Q: The target is ribosomal RNA large subunit methyltransferase H, from unclassified Bdellovibrionales.

Target sequence: MKCGFYFLRGKTSAWAEAAAEEYTTKISNYIPFKREGLKSKLAERSKFEEKRRAEAEAILSKINPRDFVILFDESGRAFKNSIEFSREIVKTIESGANRLVFIIGGPYGFDERVTAVARARWSLSLLTMNHHVAQIAALEQIYRALTIWKGVPYHN

Starting minibinder: HMSREEVLEEVERKYEELKRNGTLDLLNLIDAGGEVVKNIEDEEEKEEVIEEVLKIFLKALEELQ

Computed backbone of the complex, before any changes:
């Protein structure tokens, strides 16, 4: 089992990048894990739908037909708490897929071509997510699921 | 409208409430933080405060390990 984690590049902060790298290191202790920011081709002034299509091309270039693709998306399935969310991630890890791919949506949402290849769409929170919060929350939940999967204490 | 300091104080209160109630996890913290910051009108300030709040939450969760 190996895992890819993709997000759309945007404004960065040194703190947010350091936090994401810390979780990437922790996750990499459990499974082969690649975190990569994707750059879409279009300029900032492009129309909303053109940006969404360009982001889709970047996303699709990173996934293979046999990948188990999970989208983190505000319109996705919401969970009662972190424990239930972690159980769902563990079930996905145990699904027998060769490669698991997590994708963090951009501000324009997902193009239909991306949602068509996804096996799941999950929501982390309904209130407010900037791209740093969404990314770091997703990484923390993946890490928590891995600790549960391997029976390693993470928190009380 | 709340000042940055007032927002951070309210976030700390919600953290202590979740901790006291035994429902402390990152998703509950993000939901509570979102309720506090949703009334910030300036989107750039809102995003900056959200990142500060997340930083506080991650440190707090780390200390519980």
């Amino acid at each position: 089992m190996k895992c890819g984690f993709y997000f759309l590049r945007g404004k960065t902060s040194a703190w947010a990048e350091a936090a994401a790298e810390e979780y990437t290191t922790k996750i990499s202790n459990y499974i082969p894990f690649k975190r990569e920011g994707l750059k879409s081709k279009l300029a900032e002034r492009s129309k909303f739908e053109e940006k969404r299509r360009a982001e889709a091309e970047a996303i699709l270039s990173k996934i293979n037909p046999r990948d188990f693709v999970i989208l983190f998306d505000e319109s996705g399935r919401a969970f009662k708490n972190s424990i239930e969310f972690s159980r769902e991630i563990v079930k996905t890890i145990e699904s027998g897929a060769n490669r698991l791919v997590f994708i963090i949506g951009g501000p324009y949402g997902f193009d239909e071509r991306v949602t068509a290849v996804a096996r799941a769409r999950w929501s982390l929170s309904l209130l407010t997510m900037n791209h740093h919060v969404a990314q770091i929350a997703a990484l923390e939940q993946i890490y928590r699921a891995l600790t549960i999967w391997k029976g390693v204490p993470y928190h009380n | 409208h709340m000042s940055r300091e007032e927002v951070l104080e309210e976030v700390e209160r919600k953290y202590e409430e979740l901790k006291r109630n035994g429902t402390l996890d990152l998703l509950n913290l993000i939901d509570a933080g979102g309720e506090v910051v949703k009334n910030i009108e300036d989107e750039e300030e809102k995003e900056e405060v959200i990142e500060e709040v997340l930083k506080i939450f991650l440190k707090a969760l780390e200390e519980l390990q």

A: All structures here are computed, so every effect on binding is a prediction rather than a measurement.

Q: Could the binder mutations L26F, K55N, L58A and E62D, at positions with no reliably modelled contacts, cost it some grip?

A: Yes, the predicted grip loosens, and the parent sequence stays. Neither version docks convincingly, so contacts offer no explanation.

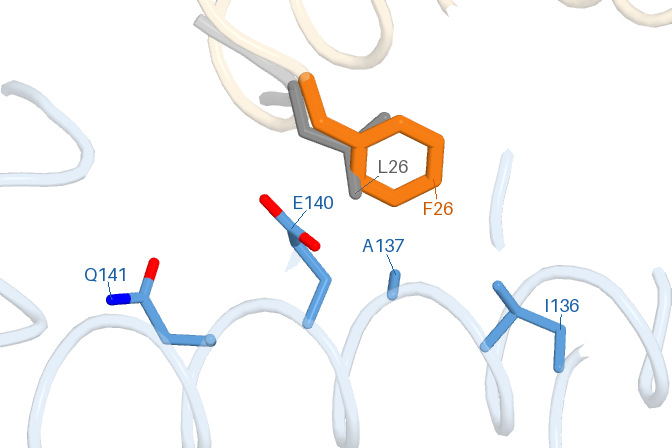
L26F near target A137 and E140, with the old side chain gray, the new one orange and target residues blue. Here and below, any dashes link polar atoms that lie close in one sampled model; the text follows the consensus of the predictions, so the two can differ.

Q: Predict the consequence of I50L, in the binder's still unplaced third helix.

A: Probably stronger engagement, and this mutant becomes the parent sequence. The binder now has a credible pose, with L50 grazing target L127 and T128. Leucine may suit the helix better than beta-branched isoleucine.

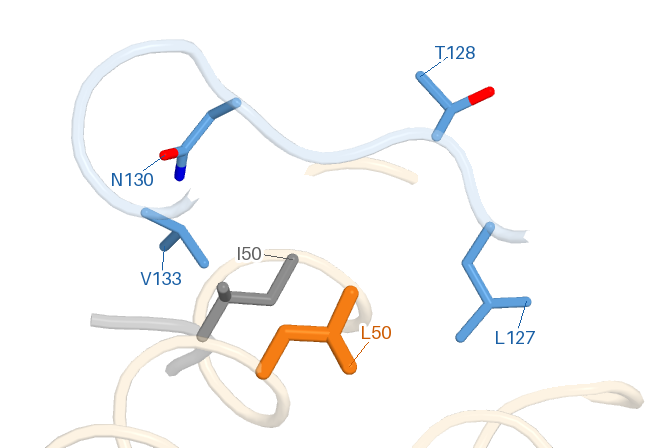
I50L beside target L127, T128 and N130.

Q: Binder K55 rests against target W15. True or false: K55D would outperform the parent sequence.

A: False, it is predicted to underperform badly and is dropped. The pose becomes uncertain. Lysine's long chain can lie along a tryptophan ring, which short, charged aspartate presumably cannot.

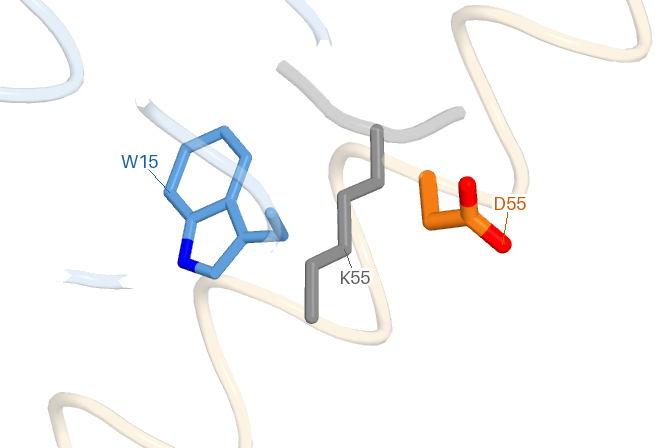
K55D beside target W15.

Q: What happens to binding with V7I? That first-helix valine makes no lasting target contact.

A: Predicted binding stays about the same, so V7 remains. Isoleucine also stays off the target. Binder D25 picks up target N81, while binder L58 loses target Y23.

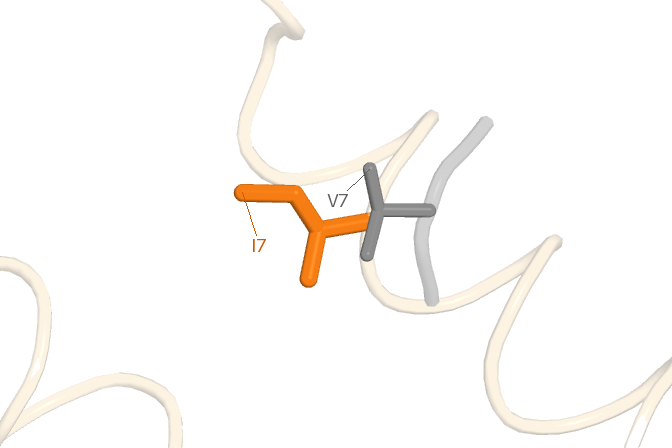
V7I, with no target residue close enough to draw.

Q: Binder E51 touches target W15 and hydrogen-bonds to H132. Could E51Y weaken the hold?

A: Yes, the modelled hold weakens, and the mutation is discarded. No dependable pose remains, perhaps because a bulky ring fits poorly where a carboxylate accepted a hydrogen bond.

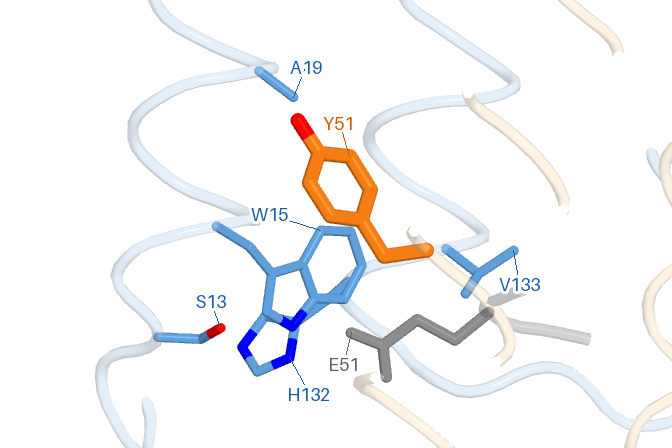
E51Y near target S13, W15 and H132.

Q: Predict the effect of L26T, L27F, E51D and E62K together. Binder L26 meets target A137 and E140, and L27 meets S82, F85, L124 and Q141. E51 bonds to H132, while E62 sits near the like-charged E22.

A: Probably stronger engagement, and all four enter the parent sequence. T26 hydrogen-bonds to target E140 and Q141, F27 adds F79 and N81 to leucine's contacts, and D51 bonds to N130 and H132. K62 only brushes E22 but removes the charge conflict. Each is plausible chemistry, though none can be credited alone.

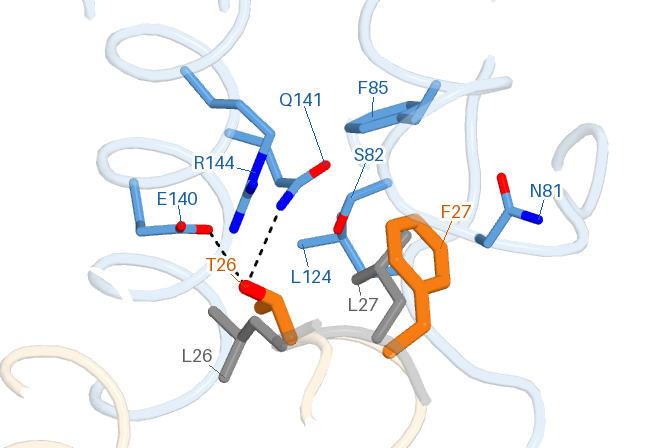
L27F and L26T among target F85, L124, E140 and Q141.

Q: Binder L58 lies against target A19. True or false: L58V would beat the parent sequence.

A: True, it is predicted to bind better and is kept. V58 contacts target W15, as binder L54 now does too. The shorter side chain may let the third helix settle against that ring.

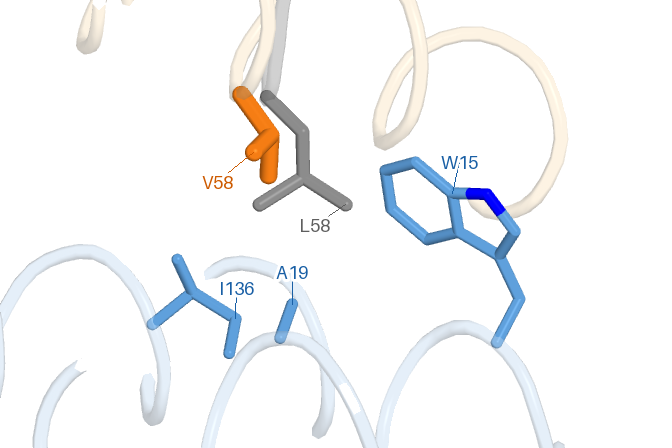
L58V near target W15, A19 and I136.

Q: Binder L54 nestles among target W15, A16, H132, V133 and I136. What does L54D do to binding?

A: Predicted binding decreases, so L54 stays. D54 hydrogen-bonds to target N130, but binder D51 loses its bonds to N130 and H132. Burying a charge beside W15 and V133 is probably costly.

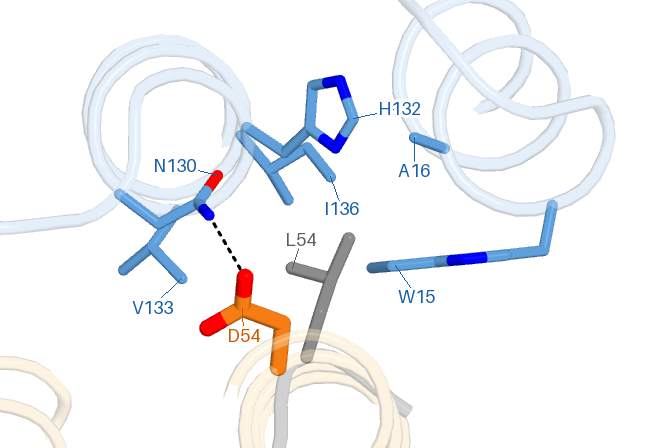
L54D among target W15, N130 and V133.

Q: Could E47F, L50G, D51Q and K62Q together loosen the grip? Binder E47, L50 and D51 all contact target N130, and D51 also bonds to H132. K62 forms a salt bridge with E22 and touches N156.

A: Yes, the computed grip loosens, and none is kept. F47 reaches target K11 and T12, and Q51 bonds to S13 and H132. However, G50 hardly meets N130, and Q62 gives up the salt bridge. Those losses may outweigh the gains, but the blame cannot be divided.

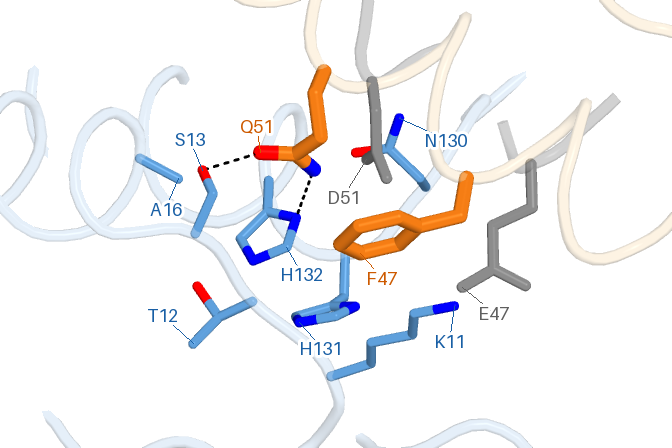
D51Q and E47F near target K11, T12, S13 and H132.

Q: Predict the consequence of L54G, removing the leucine that meets target W15, A16, H132, V133 and I136.

A: Probably stronger engagement, and G54 joins the parent sequence. Glycine only skims W15 and V133, but binder D51 switches its hydrogen bonds from N130 and H132 to S13 and W15, and T26 gains A137. The extra room probably lets the binder seat better.

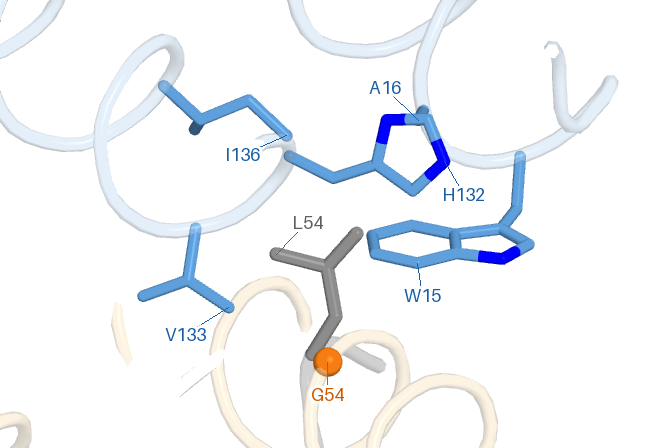
L54G facing target W15, H132 and V133.

Q: True or false: a mutant with Y15D, D25F, F27Y and L50M would outperform the parent sequence. Binder Y15 has no stable target contact, D25 hydrogen-bonds to S82, F27 sits by F79, F85 and L124, and L50 holds N130.

A: False, it is predicted to fall far short and is set aside. The binder no longer docks reliably. Losing D25's bonds or pushing a hydroxyl into F27's pocket could be responsible, but neither is isolated.

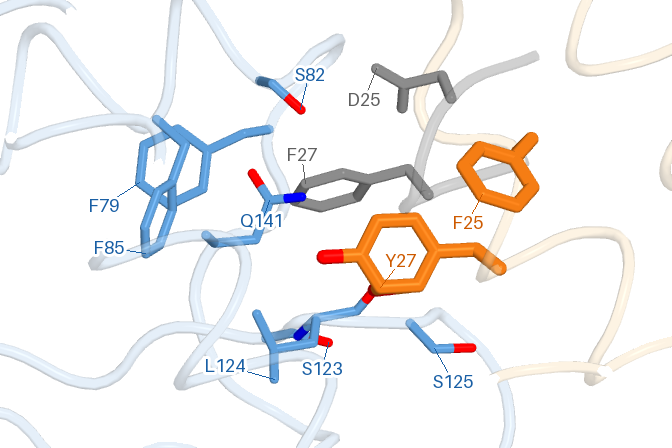
F27Y and D25F near target F79, S82, F85 and L124.

Q: What happens with F27N alone? That ring contacts target F79, N81, S82, F85, L124 and Q141.

A: Predicted binding drops sharply, so F27 stays. Asparagine makes only glancing contacts, and binder L61 loses target Y23 and N156. A small polar group apparently cannot fill this largely hydrophobic pocket.

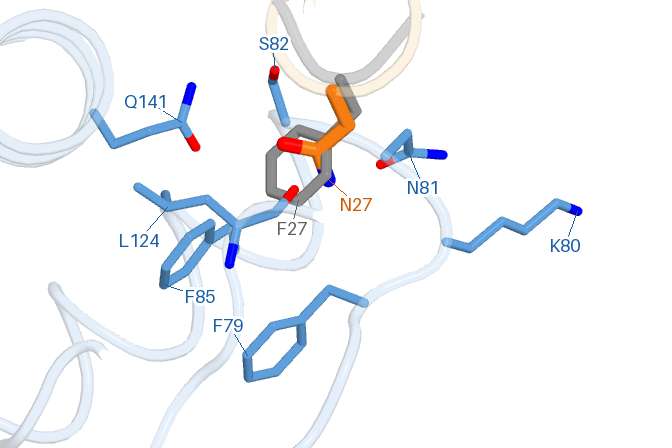
F27N near target F79, F85 and L124.

Q: Binder I30 leans on target S125. Could I30F cost some grip?

A: Yes, the modelled grip is much looser, and I30 is retained. F30 touches more of the target, adding M129, V133, A134 and A137, yet binder L61 loses Y23. The ring may wedge the partners out of alignment.

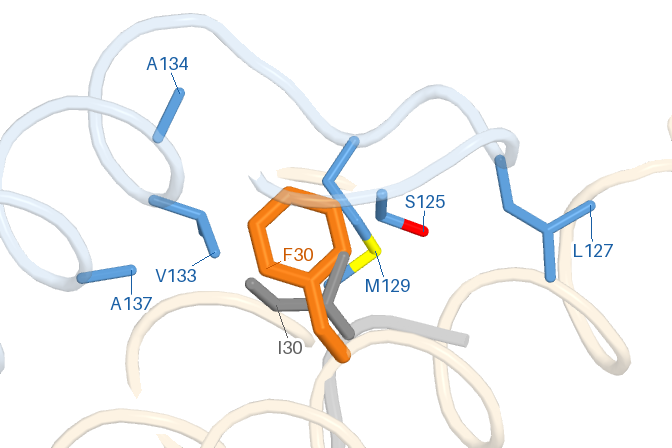
I30F among target S125, M129, V133 and A137.

Q: Predict the consequence of G54E, where glycine lightly touches target W15 and V133.

A: Probably far weaker engagement, so glycine stays. E54 hydrogen-bonds to target N130 and H132, but binder D51 loses its bond to S13 and its packing against W15. Glutamate likely brings both crowding and buried charge.

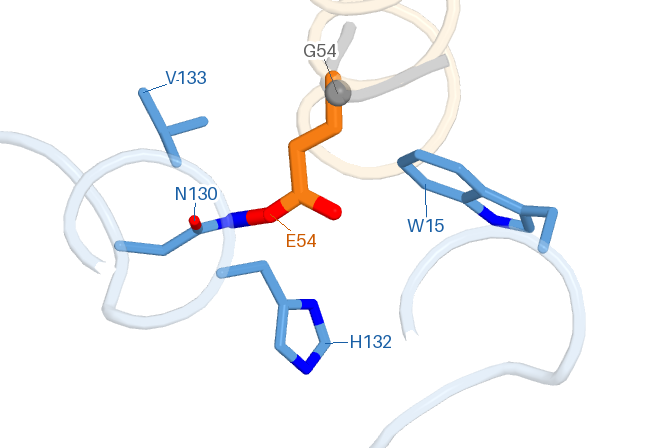
G54E among target W15, N130, H132 and V133.

Q: Binder F57 covers target V133 and A137. True or false: F57K would bind better than the parent sequence.

A: False, predicted binding is far poorer, and F57 remains. Lysine scarcely reaches V133, while binder V58 loses A19 and L61 loses Y23. This nonpolar patch seems to need a broad hydrophobic cover.

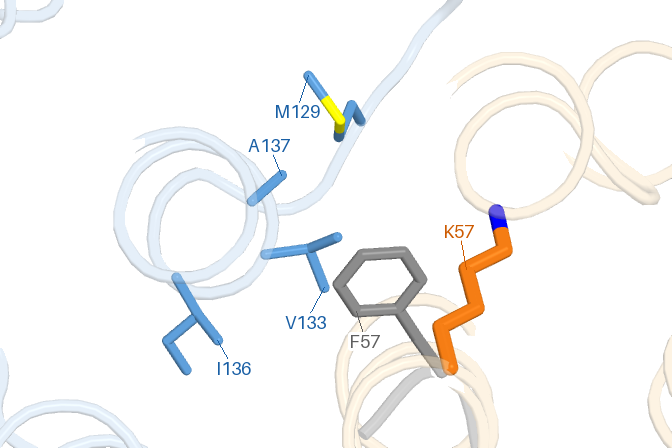
F57K near target V133 and A137.

Q: What happens with E47D, G54Q, V58I and K62L? Binder E47 and K62 form salt bridges with target K11 and E22, G54 skims W15 and V133, and V58 meets W15, A19 and I136.

A: Predicted binding falls steeply, and the parent sequence stands. Both salt bridges vanish, with L62 moving to target Y23. I58 keeps valine's partners, Q54 presses against W15, H132 and V133, and binder D51 loses S13 and W15. Crowding at 54 would fit the earlier mutants, though the effects are entangled.

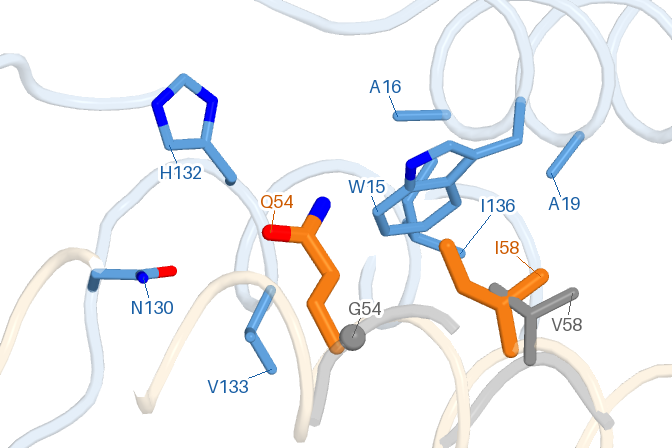
V58I and G54Q near target W15, A19, H132 and V133.

Q: Which design is best overall?

A: The one carrying L26T, L27F, I50L, E51D, L54G, L58V and E62K, predicted to bind far better than the start, with a well-defined interface.

Final sequence: HMSREEVLEEVERKYEELKRNGTLDTFNLIDAGGEVVKNIEDEEEKEEVLDEVGKIFVKALKELQ

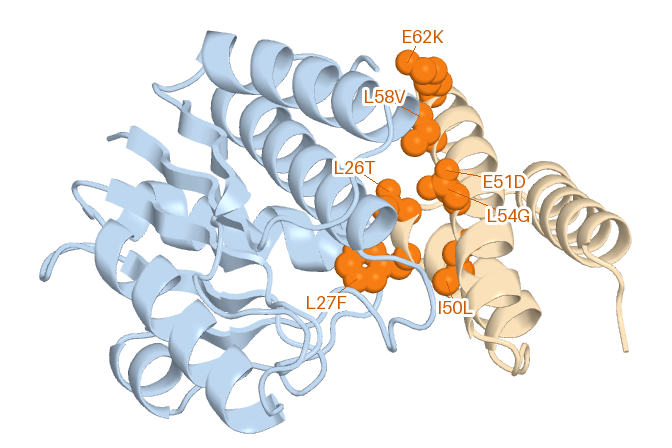
The final complex, with the target pale blue, the binder pale orange and side chains that differ from the start as orange spheres.

Q: What does this target want from a binder?

A: The predictions favor well-fitted hydrophobic side chains: F27 in the pocket of target F79, F85 and L124, F57 over V133 and A137, and modestly sized I30 by S125. Around target W15, they favor glycine at binder 54, compact V58 and long K55. Binder L50 rests at target N130, and L61 at Y23.

Polar contacts surround these, though their individual contributions are less certain. Binder D25 bonds to target S82, T26 to E140 and Q141, D31 to S125, and D51 to S13 and W15. Binder E47 and K62 pair with target K11 and E22.

The predictions disfavor large rings at binder 30 and 51, bulk or charge at 54, aspartate at 55, and polar replacements for F27 or F57. Extra contacts at one position can come at the expense of the overall fit.